# Side Chain by Side Chain: A Minibinder for Weissella RnhA_2

The target is the RnhA_2 protein from Weissella.

Target sequence: MLIKLYADAATQGNPGPSGAGIVIVRDGTQSQQYEYLGDMTNHEAEFAATILAFEHLATLADAGDTVMFYTDSKLVADSIGKSYAKRYPAQIDRLMTLIDRYPIVLTTWIPDRQNQGAHQLALQAIHKRTK

Starting binder: QDELERFAEKLLIALLEAFSRSSSRSNLERILRQVRRVLKKFARTNGSGDADRFYRYVVERFLERLERRRQ

Co-folded model of the target and the binder:
Amino acid sequence: MLIKLYADAATQGNPGPSGAGIVIVRDGTQSQQYEYLGDMTNHEAEFAATILAFEHLATLADAGDTVMFYTDSKLVADSIGKSYAKRYPAQIDRLMTLIDRYPIVLTTWIPDRQNQGAHQLALQAIHKRTK
Amino acid sequence: QDELERFAEKLLIALLEAFSRSSSRSNLERILRQVRRVLKKFARTNGSGDADRFYRYVVERFLERLERRRQ
């Protein structure tokens, strides 16, 4: 089965309150999740949102599924492509561990206008935070 | 090695899908690094020394599809 996974982060300020937005499309079914991340920089939030996206995917995916991951973060896309992030070693190590659960994961950078669903969910995470 | 061949075909389909979404040079470089990593992992898990041959196979088939588009 081919799964499409989208993730984005939103940060108000830099650093500031941050949220994650996650969209999973599998076999015509769409799931949407959002989660408040706390205060962090925009790049920390981009990694955190991506890690959460793959953690949520694990609850829906089967072992044989092919994953197409889409992000508008060039930092995240480049880091996955190299399996390395000089300034975010713990984050990329965790992320590659999650990715390695699947036989095939391909990550593609997309412009932000193509990731608006995940972005709006990330904003909702910030707006609906009570604590 | 039917299992390796089937896996390489799945990977080619995924590669073509990823490229159709974005054909930028940067995305191609990212995608091809990931393809190589995926095949090395598969070969390691299945005890095969054919990862480089299957990488060449996948890349050659991908480039053939791109060349057909140019004609």

All structures and outcomes here are computed predictions rather than measurements, and real binding may differ.

## Step 1

On the binder's first helix, Ala14 rests against target Leu106. On its second, Arg37 bonds to target Ser83 and Asp100, and Lys41 to the Asp100 backbone. What do A14E, R37Y and K41W do?

The variant is far less likely to bind, by the model, and the starting design remains the incumbent. No reliable complex emerges. A charge beside leucine and bulky rings at polar sites are both plausible causes.

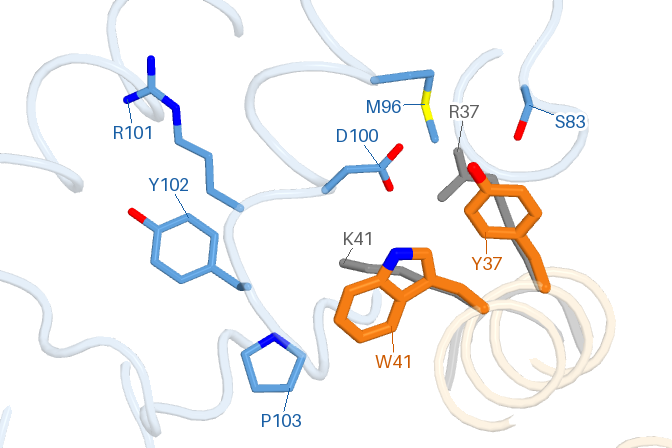
R37Y and K41W overlaid on the earlier pose near target Ser83 and Asp100, with old side chains gray, new ones orange and target residues blue. Throughout, dashed lines are the polar contacts of just the one model drawn; the description keeps to bonds found in a majority of the models.

## Step 2

Binder Glu17 forms a salt bridge with target Lys4 and touches Met68, while binder Arg30 pairs with target Asp78 and touches Ala77. What happens when E17M and R30N remove both charges?

This design is predicted to bind more tightly and becomes the incumbent. Met17 lies against target Leu2, Asn30 hydrogen-bonds to the backbone of target Ala77, and binder Ser22 gains a bond to that of target Trp109. These contacts may outweigh the salt bridges, which often contribute little when exposed to water.

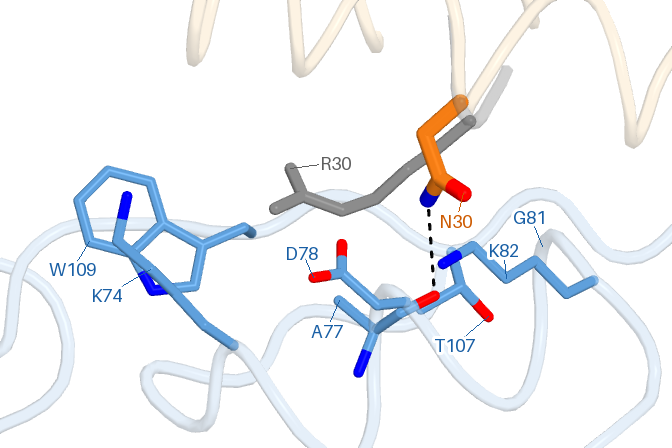
R30N beside target Ala77 and Asp78.

## Step 3

Along the first helix, binder Phe7 covers target Pro103 and Ile104, binder Leu11 meets target Ile104 and Leu106, and binder Ala18 grazes target Met68 and Thr108. How do F7D, L11F and A18S fare?

Predicted binding is much weaker. Ser18 gains a hydrogen bond to target Thr108, but Asp7 hardly reaches Ile104 and Phe11 misses Leu106. One new bond probably cannot repay the lost hydrophobic cover.

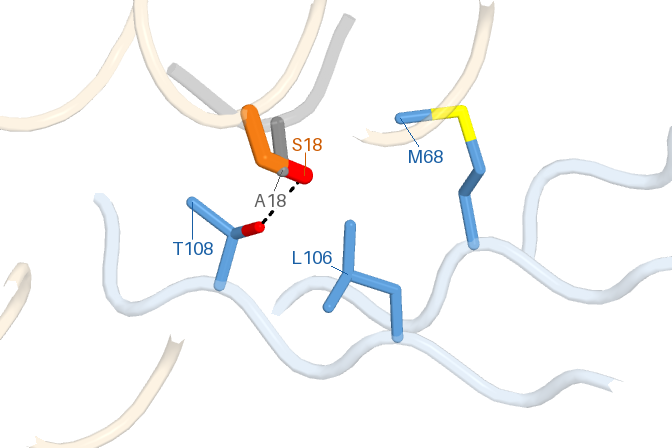
A18S among target Met68, Leu106 and Thr108.

## Step 4

Binder Gln34, on the second helix, touches target Gly81 and Thr107 and hydrogen-bonds to the latter's backbone. Binder Val38 skims target residues 103 to 105, and binder Ala14 meets target Leu106. What follows from A14V, Q34V and V38L?

The variant is expected to bind far more weakly. The binder shifts, setting Val34 on target Leu106, Leu38 on Ile104, and Val14 on both and on Met68. Valine cannot make glutamine's hydrogen bond, which may help hold the helix in place.

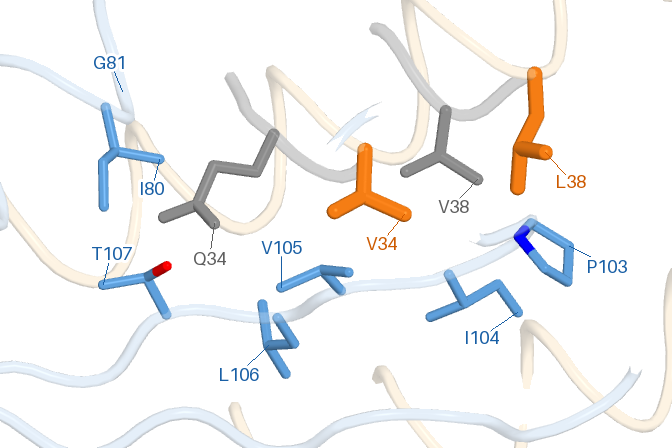
Q34V and V38L near target Gly81, Ile104, Leu106 and Thr107.

## Step 5

Target Leu106 is touched lightly by binder Leu15 and more fully by binder Val35, while binder Arg37 bonds to target Ser83. Where do L15V, V35M and R37T lead?

They lead to much weaker predicted binding. Val15 settles against target Leu106, but neither Met35 nor Thr37 keeps a lasting contact, which suggests a loosened second helix.

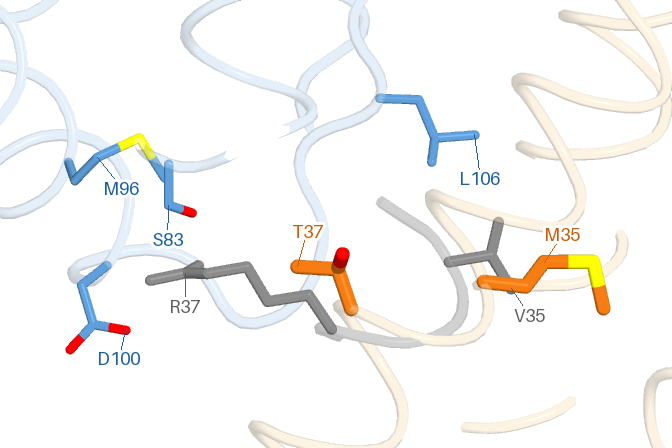
R37T and V35M with target Ser83, Asp100 and Leu106.

## Step 6

Binder Leu11 spans target Ile104 and Leu106, binder Asn27 bonds to the target's Trp109 backbone, and binder Arg37 to its Ser83. What about L11A, N27L and R37G?

By the model, binding becomes far less likely, with no dependable placement. Alanine offers less hydrophobic surface, leucine lacks asparagine's amide, and glycine tends to destabilize helices, so any of them could contribute.

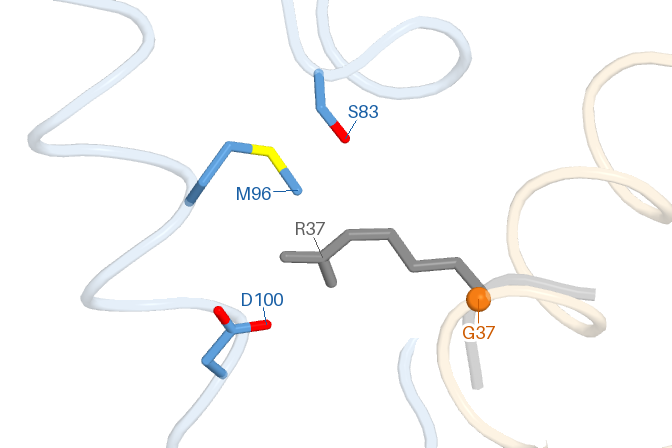
R37G overlaid on the earlier pose near target Ser83, Met96 and Asp100.

## Step 7

Binder Phe7 sits on target Pro103 and Ile104, and binder Lys10 brushes target Gly64 and Ile104. At the helix's far end, binder Arg21 bonds to target Tyr6 and leans on Tyr70. How does the design respond to F7Y, K10L and R21P?

It is predicted to bind more weakly. Tyr7 adds a bond to the target's Pro103 backbone and Leu10 stays peripheral, but Pro21 loses contact and both bonds to target Trp109 disappear. Proline may disturb the helix end, though its effect is not isolated.

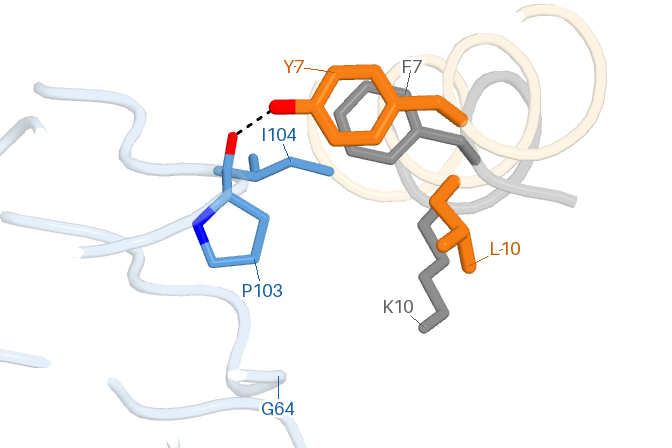
F7Y and K10L beside target Gly64, Pro103 and Ile104.

## Step 8

Binder Leu11 lies over target Ile104 and Leu106, and binder Asn30 bonds to the target's Ala77 backbone. What comes of L11N and N30S?

The model makes binding much less likely and finds no convincing complex. A polar amide facing two hydrophobic side chains is the likelier culprit, since it would shed water without gaining a partner.

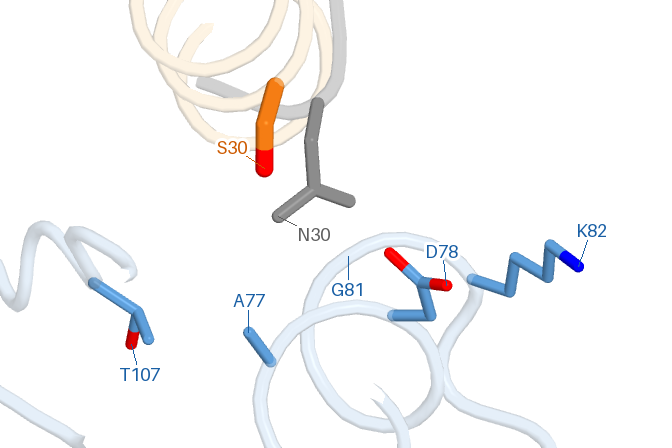
N30S near target Ala77, Asp78 and Gly81.

## Step 9

On the second helix, binder Asn30 and Gln34 bond to the target backbone at Ala77 and Thr107, and binder Val35 touches target Leu106. What should we expect from N30R, Q34F and V35A?

This variant is far less likely to bind, by the model, and its position is uncertain. Removing both amides while shrinking a hydrophobic neighbor may leave too little to locate the helix.

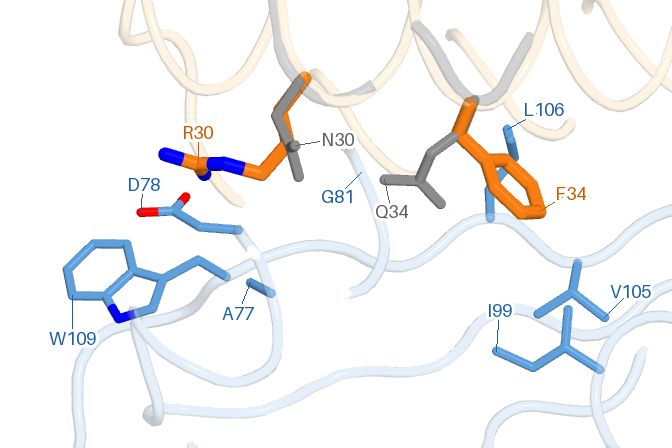
Q34F and N30R overlaid on the earlier pose near target Ala77, Asp78, Gly81 and Leu106.

## Step 10

Binder Ala14 touches target Leu106, and binder Arg37 bonds to target Ser83. Do A14V and R37N change anything?

Predicted binding is about the same, so the incumbent stays. Val14 reaches target Thr66 and Met68 as well as Leu106, while Asn37 only skirts Gly81 and Ser83. A gain may cancel a loss, or neither may matter much. Either way, A14V looks less responsible for step 4.

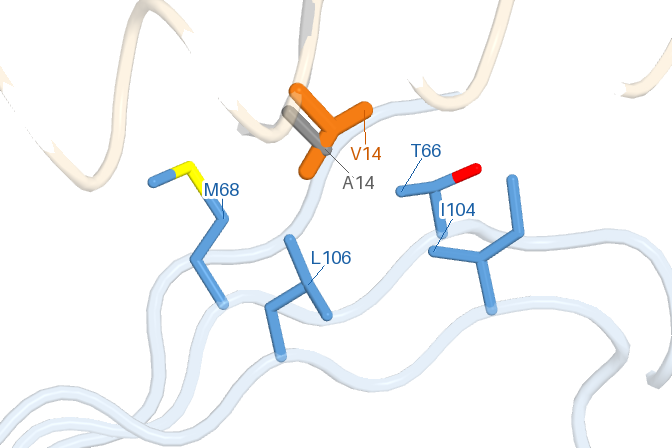
A14V among target Thr66, Met68 and Leu106.

## Step 11

Binder Leu16 has no lasting target contact, binder Arg21 engages target Tyr6 and Tyr70, and binder Lys41 bonds to the target backbone at Asp100 and Tyr102. What is the effect of L16D, R21A and K41I?

Modelled binding is essentially unchanged, and nothing is carried forward. Asp16 stays clear of the target, Ala21 still touches target Tyr70, and Ile41 just reaches target Asp100. The hydrogen bonds from both basic side chains appear dispensable.

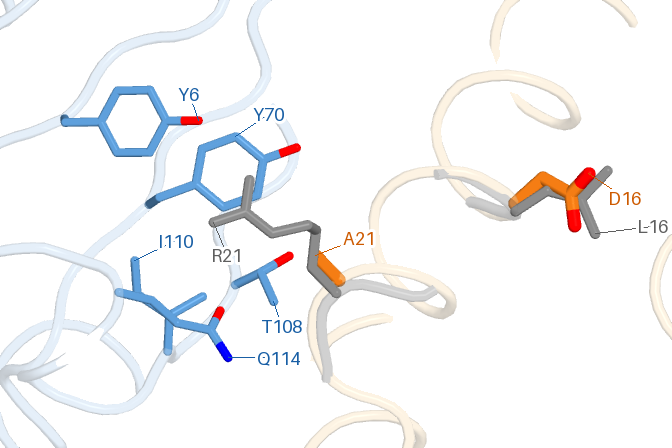
R21A and L16D, with target Tyr6, Tyr70 and Gln114.

## Step 12

Binder Ala18 lies just within reach of target Met68 and Thr108, binder Gln34 bonds to the target's Thr107 backbone, and binder Val35 meets its Leu106. How do the larger side chains of A18L, Q34W and V35L do?

Binding is far less likely, by the model, which gives no trustworthy arrangement. Crowding is possible, and as in steps 4 and 9, the binder has lost the Gln34 amide.

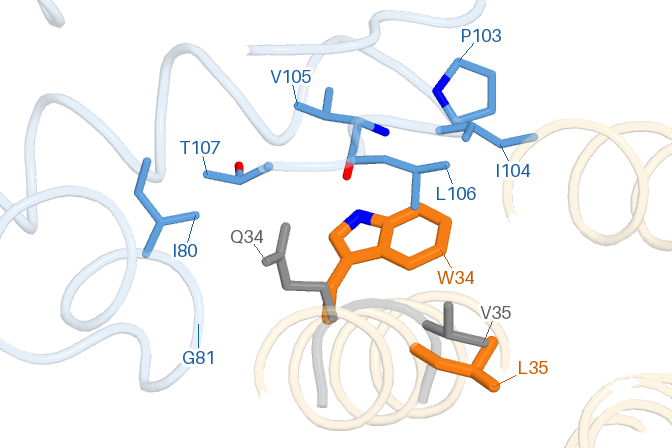
Q34W and V35L near target Gly81, Leu106 and Thr107.

## Step 13

Binder Asn27 bonds to the target backbone at Trp109, and binder Lys41 does so at Asp100 and Tyr102. Arg61, on the binder's third helix, has no regular target partner. What do N27H, K41L and R61E bring?

The model rates binding as much less likely and cannot place the binder with confidence. The contacts offer no clear explanation, particularly as replacing Lys41 is tolerated in step 11.

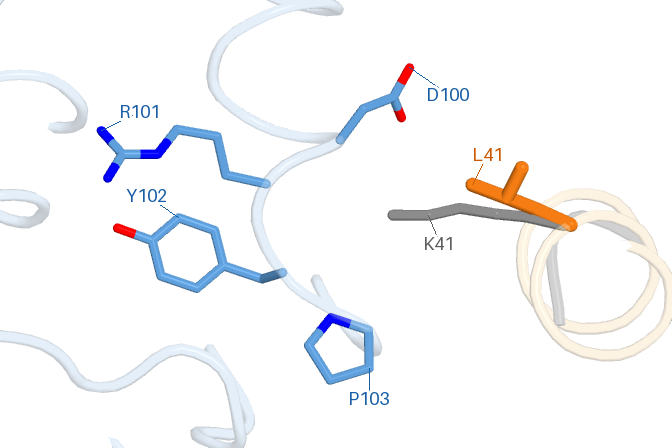
K41L overlaid on the earlier pose near target Asp100 and Tyr102.

## Step 14

Binder Asn30 bonds to the target's Ala77 backbone, while binder Val59, on the third helix, lies outside the interface. What if N30R restores the original arginine alongside V59A?

The design is predicted to bind far more weakly. The salt bridge to target Asp78 returns, but binder Leu11 and Val35 lose target Leu106, and binder Ser22 loses target Trp109. The long arginine may favor a poorer seating, or Ala59 may weaken the binder's fold.

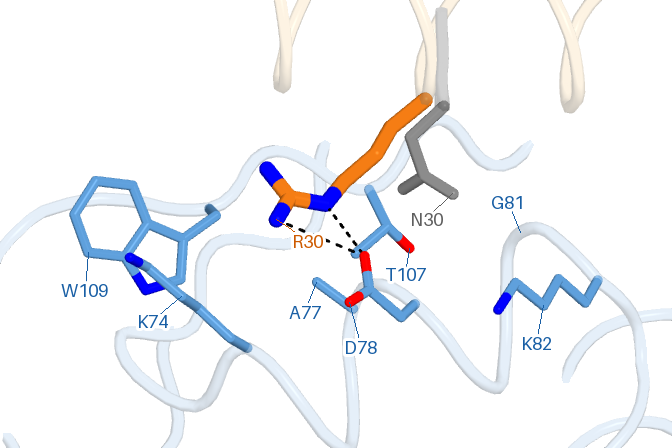
N30R with target Ala77, Asp78 and Trp109.

## Step 15

Binder Ala18 makes only glancing contact with target Met68 and Thr108, while binder Asn27 and Lys41 hold their bonds to the target backbone. How do A18L, N27V and K41R compare?

Expected binding is roughly level, and the incumbent stands. Leu18 nestles among target Met68, Tyr70, Leu106 and Thr108, Val27 touches target Trp109, and Arg41 forms a salt bridge with target Asp100. However, binder Ala14 and Arg21 lose contacts, so the changes may offset one another.

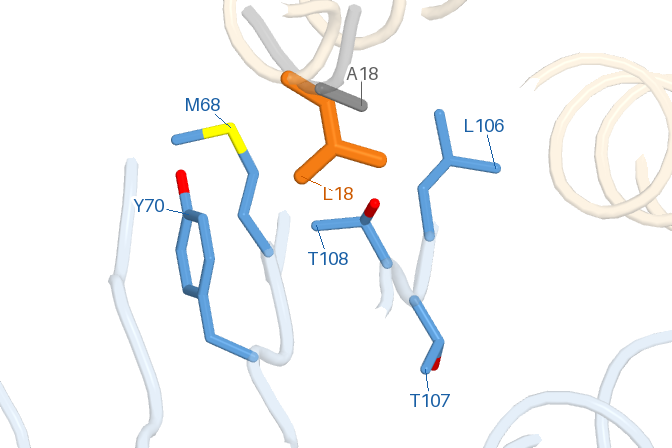
A18L among target Met68, Tyr70, Leu106 and Thr108.

## Step 16

Binder Phe7 rests on target Pro103 and Ile104, and binder Arg21 engages target Tyr6 and Tyr70. What happens with F7Y and R21H?

Weaker binding is predicted. His21 keeps target Tyr70, and as in step 7, Tyr7 bonds to the target's Pro103 backbone while both bonds to its Trp109 vanish. Since alanine is tolerated at position 21, suspicion falls on the shared F7Y, although it is never tested alone.

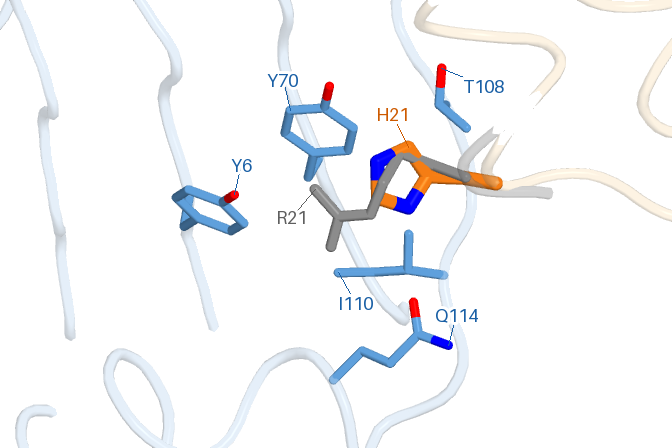
R21H beside target Tyr6, Tyr70 and Gln114.

## Step 17

Ser22, in the binder's loop, bonds to the target's Trp109 backbone, binder Asn30 bonds to its Ala77 backbone, and binder Ile31 skims target residues 106 to 108. What results from S22N, N30S and I31L?

The variant is predicted to bind more tightly, and all three substitutions enter the incumbent. Asn22 keeps the Trp109 bond, while Ser30 and Leu31 touch the target only lightly. Binder Arg21 gains a bond to target Gln114, but binder Asn27 and Val35 lose contacts, so the improvement has no obvious source. The result does point to L11N as the problem in step 8.

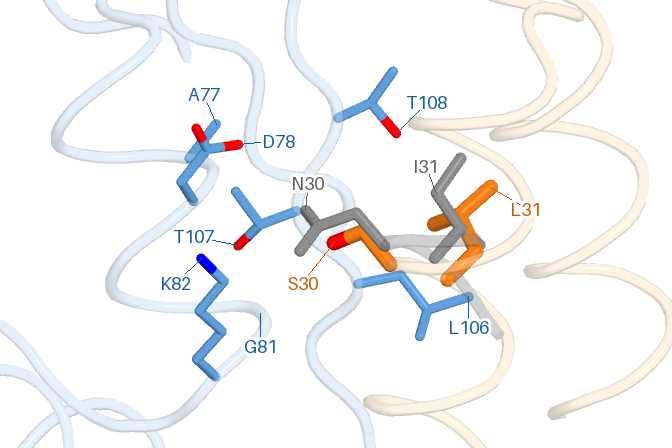
N30S and I31L near target Ala77, Gly81 and Thr107.

## Step 18

Binder Leu11 covers target Ile104 and Leu106, binder Leu31 borders the same strand, and binder Arg37 now touches target Met96 as well as bonding to Ser83. How do L11F, L31Q and R37N fare?

Computed binding is much weaker, so the incumbent is kept. Phe11 again misses target Leu106, Gln31 makes no lasting contact, and Asn37 bonds to the target's Gly81 backbone. Because R37N is tolerated in step 10, the other two substitutions are the likelier causes.

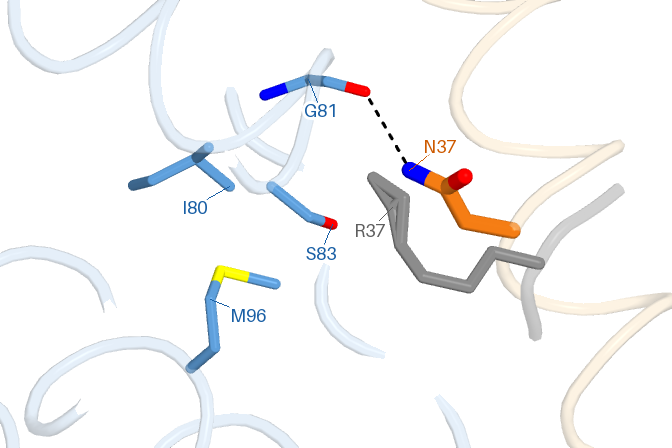
R37N near target Gly81, Ser83 and Met96.

## What this target wants

The best design comes from step 17. It carries E17M, S22N, R30S and I31L relative to the start and is predicted to bind far more tightly than that design.

Final binder: QDELERFAEKLLIALLMAFSRNSSRSNLESLLRQVRRVLKKFARTNGSGDADRFYRYVVERFLERLERRRQ

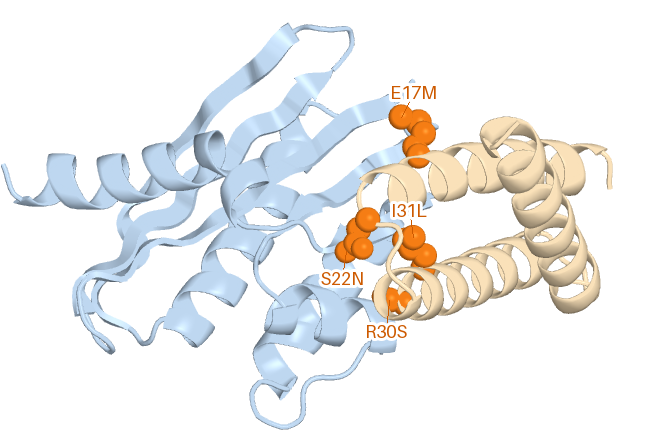
The final complex, with the target pale blue, the binder pale orange and side chains that differ from the start as orange spheres.

The predictions favor a hydrophobic helix face laid across the target's strands, with binder Phe7, Leu11 and Ala14 covering target Pro103, Ile104 and Leu106, and binder Met17 reaching target Leu2. Leucine looks best at position 11, where smaller, polar and aromatic replacements all accompany large predicted losses. Valine at 14 and leucine at 18 appear tolerated.

Around that patch, the model favors amides that bond to the target backbone: binder Gln34 to target Thr107, and binder Asn22 to target Trp109, a bond serine also makes. Position 30 seems to prefer a small, neutral polar residue. Binder Arg21, Arg37 and Lys41 supply further hydrogen bonds, though each is replaced in some variant without a net predicted cost.

The predictions argue against hydrophobic replacements for binder Gln34, aspartate or tyrosine at 7, arginine at 30, and changes to Val35. Since substitutions always come in groups, each preference is an inference, but together they favor preserving the hydrophobic patch and the Gln34 bond over adding salt bridges or bulk.